Editing a minibinder against a DUF4440 domain-containing protein

Target, a DUF4440 domain-containing protein from Betaproteobacteria: MSEPDDDFFRGLEQRRTRALVDRDLVLIERLHAPDYELLTPAGRAFSRERYLAEIAAGPFYAAWHHGPMRVRRSTTMAVVRYVAELGFPSGRTLRCWHTDSYELRGDVWQAVWSQATALPAADGER

Starting minibinder: MKKLTIDDNFFIYLMKTGDDVWAFVRFEDKDEAFEFLAALEENGIPFKVEIFPNEDGGKKSVNLFIDIPEEDLEKFIEVLKKVIKKIERRRRRR

Modelled complex:
Amino acid sequence: MSEPDDDFFRGLEQRRTRALVDRDLVLIERLHAPDYELLTPAGRAFSRERYLAEIAAGPFYAAWHHGPMRVRRSTTMAVVRYVAELGFPSGRTLRCWHTDSYELRGDVWQAVWSQATALPAADGER
Amino acid sequence: MKKLTIDDNFFIYLMKTGDDVWAFVRFEDKDEAFEFLAALEENGIPFKVEIFPNEDGGKKSVNLFIDIPEEDLEKFIEVLKKVIKKIERRRRRR
Repeated sequence: MSEPDDDFFRGLEQRRTRALVDRDLVLIERLHAPDYELLTPAGRAFSRERYLAEIAAGPFYAAWHHGPMRVRRSTTMAVVRYVAELGFPSGRTLRCWHTDSYELRGDVWQAVWSQATALPAADGER
Repeated sequence: MKKLTIDDNFFIYLMKTGDDVWAFVRFEDKDEAFEFLAALEENGIPFKVEIFPNEDGGKKSVNLFIDIPEEDLEKFIEVLKKVIKKIERRRRRR
């Protein structure tokens, strides 16, 4: 009967993105559903297999910061939306709206869809 | 994932992540959260914690995201129950 509250999903998204930055492959695999898909700011789709392979191949993100997170949820699904500030190994940064949907898959909440929509970069930042 | 009731109004969430457990624990007061973290250290429970303050309506709750070995889960819960009982006793003395 009881479903997780909003702060659980805010924490889950923080946990997921830190795993991506730290390249904790075991945790990444547990938090991304078999049918996970990422839509990038360029409108390209990354399958779970491709995304995890890119993370495994080398440092992909250098930092991931979260603005205030809005959550919508039910007993088996949740969506988290916030402005992300991403840092890359090159020193580049990217601000984007980030929307992440989660589903309860067996006993584990897993990310199913992520979508990023780019925002203009702040002046003078690299 | 499992919702676990510790007290009438105190719940935690647990998710197994291989050999580890990820626990979500909320305290209504940051001093109480730090008291709990100190109790975990005093009891020799290895953990990694991420702290997320939540300022809501003038009252400051603290969300703890704690990663612990599954083998320490029973002791983790025992320590939490003791801390909550201690907090409740202090509140009743006011």

All structures and binding outcomes here are in silico predictions, not measurements.

1. Q: What does E50L do in the binder's fourth strand?
A: It is predicted to be neutral, so the starting design stays. Glu50 forms salt bridges with the target's Arg15 and Arg18, whereas leucine only grazes them and Gln14. New packing by binder Phe52 and Phe65 may offset the loss.

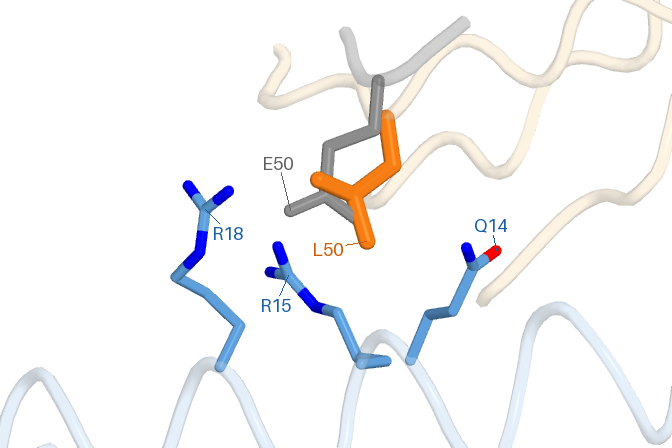
E50L beside target Gln14, Arg15 and Arg18, with the old side chain gray, the new one orange and target residues blue. In every panel, a dashed line is a polar contact in that particular model; the description keeps to bonds found in a majority of the models.

2. Q: What about K48E, a charge reversal in the same strand?
A: It is predicted to be tolerated, with no gain, and is not kept. Neither lysine nor glutamate holds a steady contact with the target, which probably explains the indifference to charge.

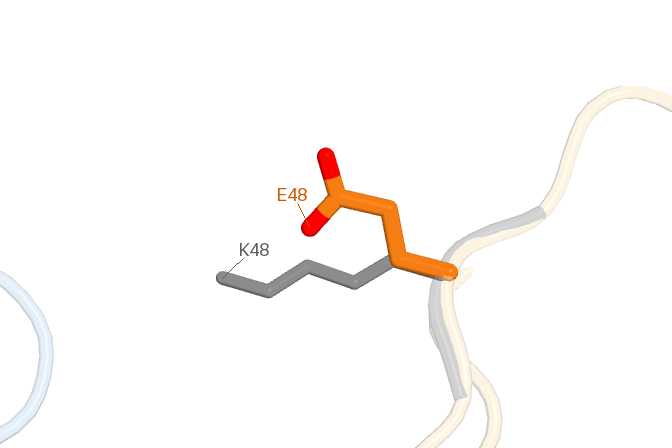
K48E, with the old binder laid onto the new pose and no target residue near enough to draw.

3. Q: How does R26F fare in the third strand?
A: It underperforms in silico and is dropped. Arg26 pairs with the target's Asp5 and Asp7. With phenylalanine the binder has no reliable modelled placement, plausibly because an uncharged ring cannot form those salt bridges.

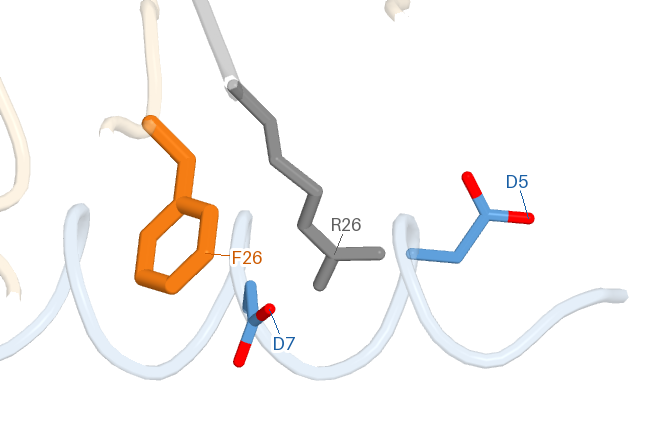
R26F with target Asp5 and Asp7.

4. Q: What follows from W22S, also in the third strand?
A: A large predicted gain makes this candidate the best design so far. Trp22 packs against the target's Phe8, Leu12 and Arg15, while serine merely brushes Arg15 and Arg30. However, binder Phe65 now reaches target Phe8, and binder Glu50 and Asn54 gain packing on target Arg15 and Asp7, respectively. The bulky indole may have kept its neighbours from settling against the target's helix.

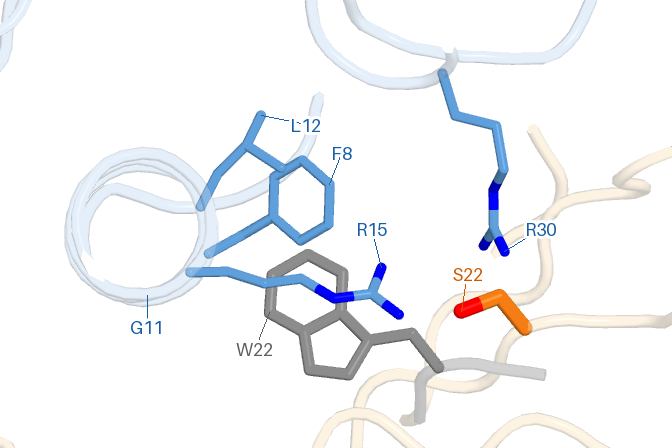
W22S with target Phe8, Leu12, Arg15 and Arg30.

5. Q: With Ser22 in place, what does E50R do?
A: It is predicted to be severely damaging and is discarded. Glu50 packs and pairs with the target's Arg15; with arginine, no dependable pose emerges. Since leucine was tolerated earlier, the likely problem is placing a positive charge beside the target's arginines, more than losing a salt bridge.

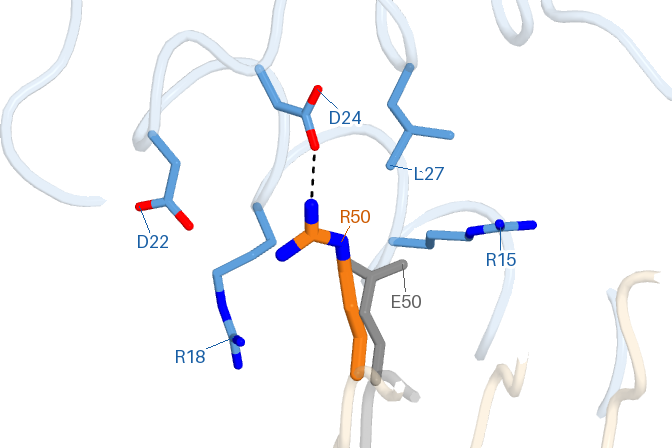
E50R with target Arg15, Arg18, Asp22, Asp24 and Leu27.

6. Q: How does F52H, in the fourth strand, compare?
A: The modelled interface deteriorates sharply, and Phe52 stays. Phenylalanine lies against the target's Gln14, Arg15 and Arg18, but histidine misses Arg15. Backbone hydrogen bonds from binder Met1 and Lys16 to target Asp107 also disappear. A smaller, more polar ring probably covers these long side chains less well.

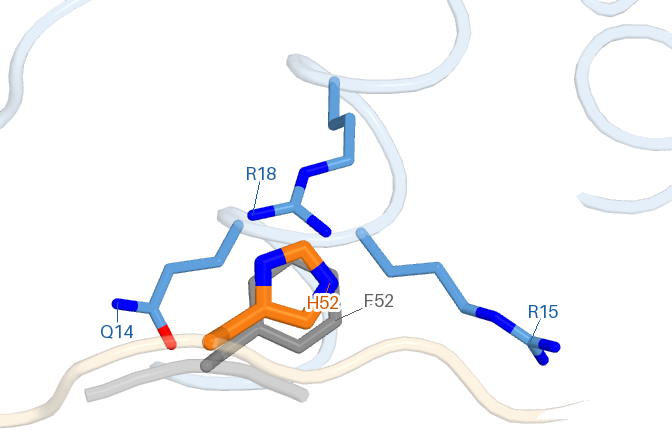
F52H with target Gln14, Arg15 and Arg18.

7. Q: What happens with R26K?
A: The edit is predicted to be neutral, so Arg26 remains. Lysine preserves the salt bridges to the target's Asp5 and Asp7 and the packing on Asp7. Set beside the phenylalanine result, this suggests that positive charge matters more here than arginine's particular shape.

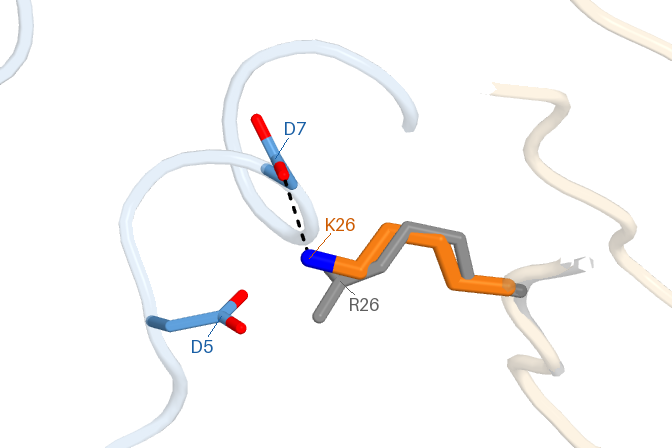
R26K with target Asp5 and Asp7.

8. Q: And E55S, in the fourth strand?
A: It performs about the same in silico and is not adopted. Glu55 only skims the target's Arg10, and serine has similarly faint contact with Arg10, Pro68 and Met69. Neither seems to contribute much.

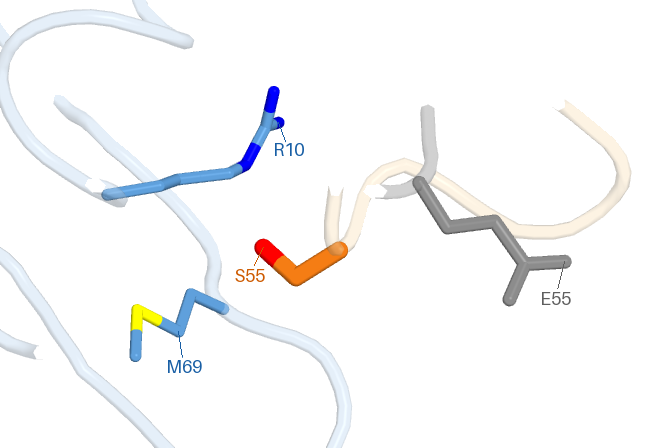
E55S with target Arg10 and Met69.

9. Q: What is the effect of Y13L in the second strand?
A: It brings a large predicted loss, and Tyr13 is retained. Both residues pack on the target's Pro4 and Phe8, but only tyrosine hydrogen-bonds to the backbone of Asp5. Binder Glu50 and Asn54 lose packing too. The ring and its hydroxyl may together anchor the start of the target's helix.

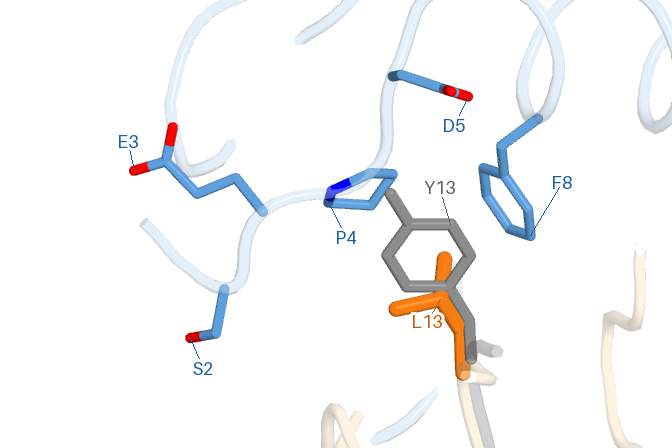
Y13L with target Pro4, Asp5 and Phe8.

10. Q: How does F65L fare in the fifth strand?
A: It is predicted to be strongly deleterious and is set aside. Phe65 rests on the target's Phe8, Gly11, Leu12 and Arg15. With leucine the pose shifts, and the side chain meets Arg15 and Arg18 instead. Glycine leaves a shallow hollow on a helix, which a flat ring probably fills better than a branched chain.

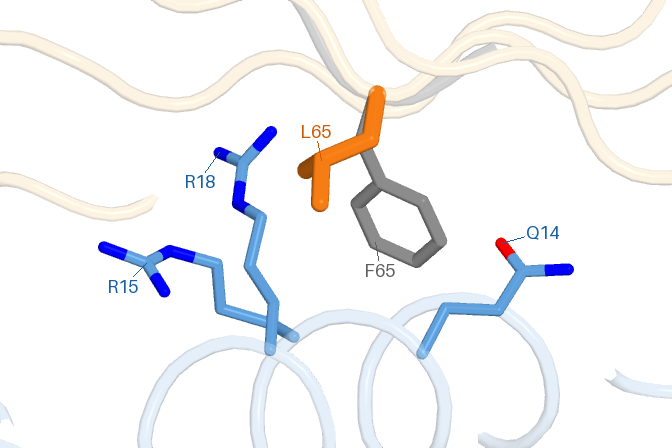
F65L with target Gln14, Arg15 and Arg18, the old binder laid onto the new pose.

11. Q: What comes of N63D, in the same strand?
A: The candidate underperforms in silico, so Asn63 stays. Asparagine lightly touches the target's Asp7, Gly11 and Gln14, and aspartate only Gln14. The salt bridge from binder Arg26 to target Asp5 is lost, as is the hydrogen bond from binder Pro53's backbone to target Gln14. A negative charge near target Asp7 may unsettle the area.

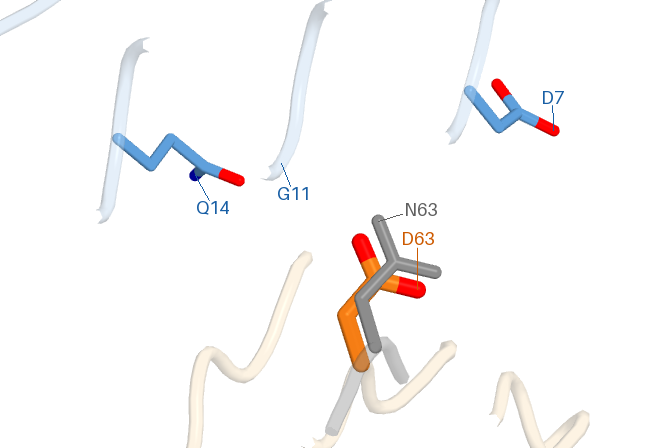
N63D with target Asp7, Gly11 and Gln14.

12. Q: What does F65Y do?
A: It is predicted to be highly damaging and is not kept. No trustworthy pose replaces the one with Phe65 on the target's Phe8, Gly11, Leu12 and Arg15. Taken with the leucine result, this suggests a snug site that suits a ring but has no room for an added hydroxyl.

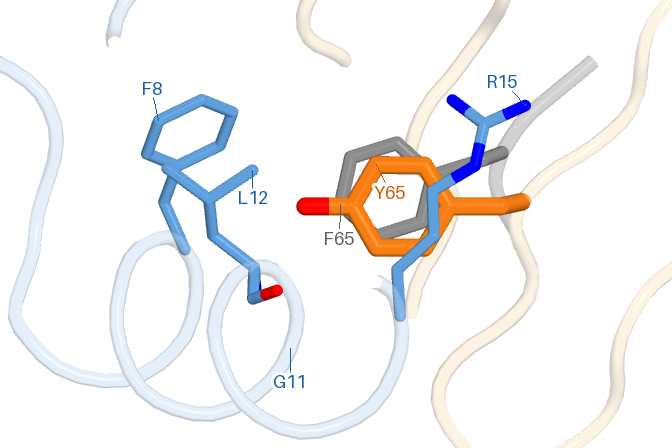
F65Y with target Phe8, Gly11, Leu12 and Arg15.

13. Q: How does T17F, in the second strand, turn out?
A: It is predicted to be beneficial and joins Ser22 in the best design so far. Threonine packs on the target's Arg30; phenylalanine keeps that contact and extends to Val108, probably burying more nonpolar surface. Binder Ser22 also gains a hydrogen bond to target Arg15, though binder Asp67 loses a salt bridge to target Arg30.

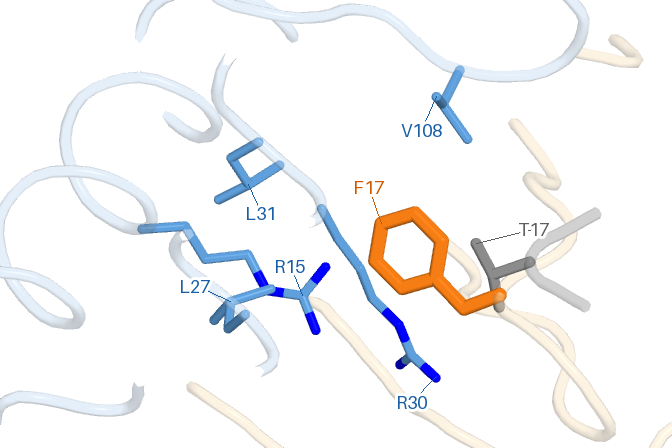
T17F with target Leu27, Arg30, Leu31 and Val108.

14. Q: On this background, what does F52S do?
A: The modelled interface deteriorates, and the edit is dropped. Serine hydrogen-bonds to the target's Gln14 but gives up phenylalanine's packing across Gln14, Arg15 and Arg18. The polar contact apparently cannot replace that broad cover.

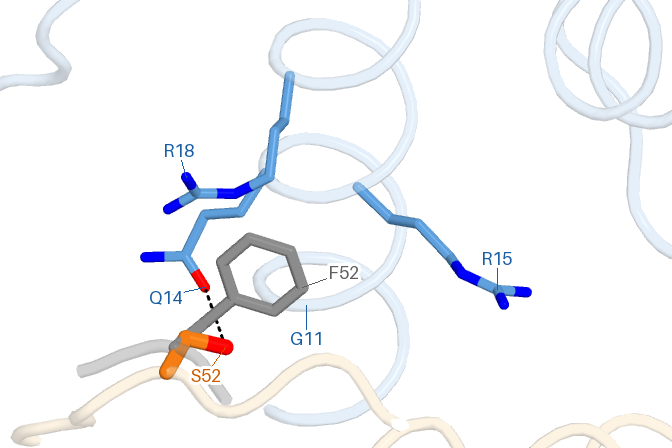
F52S with target Gln14, Arg15 and Arg18.

15. Q: What about M15Q, in the second strand?
A: This candidate outperforms the best design so far in silico and replaces it. Methionine packs on the target's Phe8, whereas glutamine lies against Val108 and hydrogen-bonds to the backbone of Trp109. An amide can satisfy exposed backbone groups on a strand, which likely explains the gain.

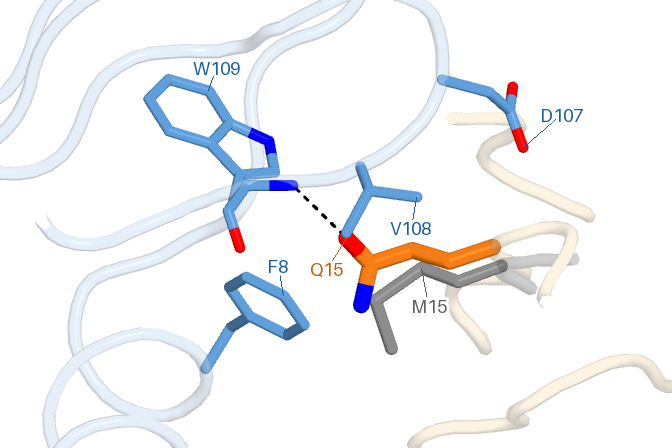
M15Q with target Phe8, Val108 and Trp109.

16. Q: What is the result of D56Y in the fourth strand?
A: It is predicted to be advantageous and is carried forward. Asp56 forms a salt bridge with the target's Arg10 but sits near the like-charged Asp7. Tyrosine keeps the packing on Arg10 and adds the loop residues Pro68 and Met69. Relieved repulsion and wider packing may both help, though this edit cannot separate them.

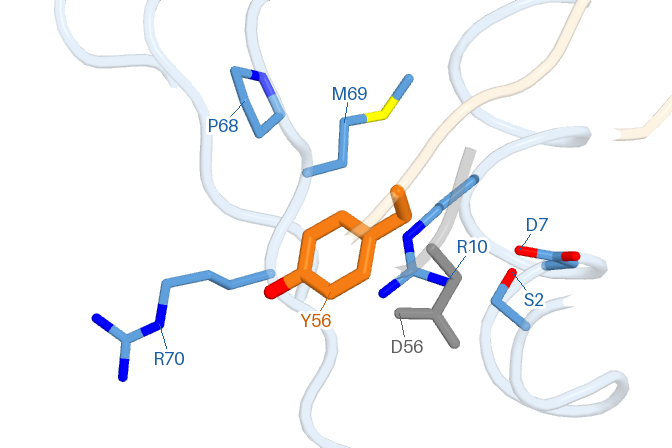
D56Y with target Asp7, Arg10, Pro68 and Met69.

17. Q: How does F24Y fare in the third strand?
A: It is predicted to be deleterious, so Phe24 stays. Phenylalanine packs on the target's Asp7 and Phe8; tyrosine keeps Phe8 and trades the Asp7 packing for a hydrogen bond to its backbone. Binder Lys3 and Tyr13 lose contacts with target Asp5, and binder Gln15 with target Phe8. Accommodating the hydroxyl may disturb these neighbours.

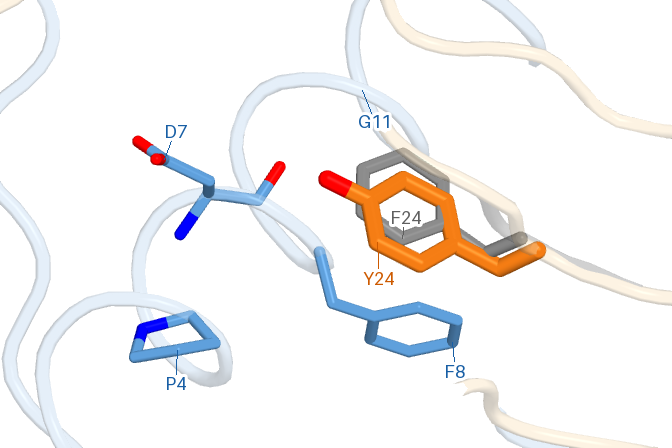
F24Y with target Pro4, Asp7, Phe8 and Gly11.

18. Q: What happens with F52M?
A: The result is a predicted loss, and Phe52 is kept. Methionine packs on the target's Gly11 and Gln14, leaving Arg15 and Arg18, and binder Ile51's backbone loses its hydrogen bond to target Arg18. Like histidine and serine, it seems unable to match the phenyl ring's coverage.

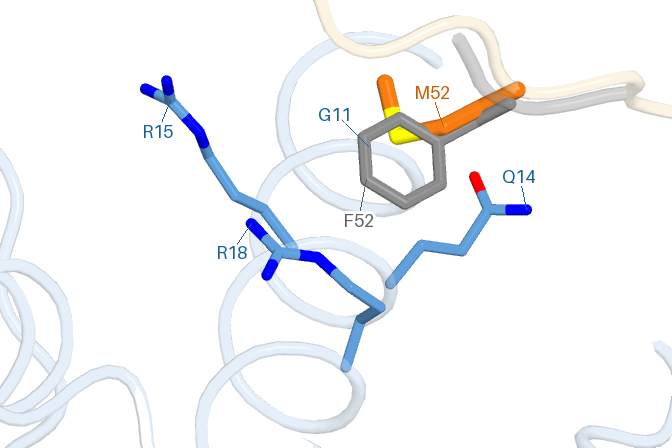
F52M with target Gly11, Gln14, Arg15 and Arg18.

The best design overall carries M15Q+T17F+W22S+D56Y. It far outperforms the starting design in silico, and its interface is predicted with confidence.

Final sequence: MKKLTIDDNFFIYLQKFGDDVSAFVRFEDKDEAFEFLAALEENGIPFKVEIFPNEYGGKKSVNLFIDIPEEDLEKFIEVLKKVIKKIERRRRRR

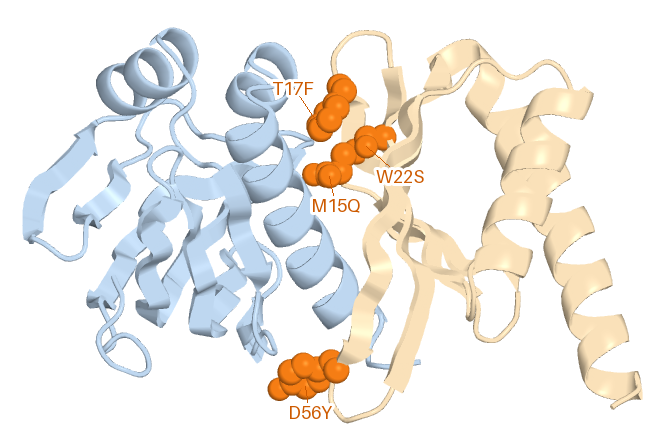
The final complex, with the target pale blue, the binder pale orange and the side chains that differ from the start as orange spheres.

What does this target want from a binder? The predictions favor aromatic cover along its first helix: binder Tyr13 at target Pro4, Asp5 and Phe8, binder Phe24 at target Asp7 and Phe8, binder Phe65 over target Gly11, and binder Phe52 across target Gln14, Arg15 and Arg18. They disfavor every replacement tried at these positions, even an added hydroxyl at 24 or 65. At binder position 22 they favor small serine over tryptophan.

Around that core, they favor phenylalanine at binder position 17 for target Arg30 and Val108, glutamine at 15 for the backbone of target Trp109, and tyrosine at 56 for target Arg10, Pro68 and Met69. Binder position 26 does best with arginine or lysine facing target Asp5 and Asp7, while 48 and 55 tolerate the edits tried. The predictions also favor avoiding like charges, such as arginine at binder position 50 beside target Arg15, or aspartate at 56 or 63 near target Asp7.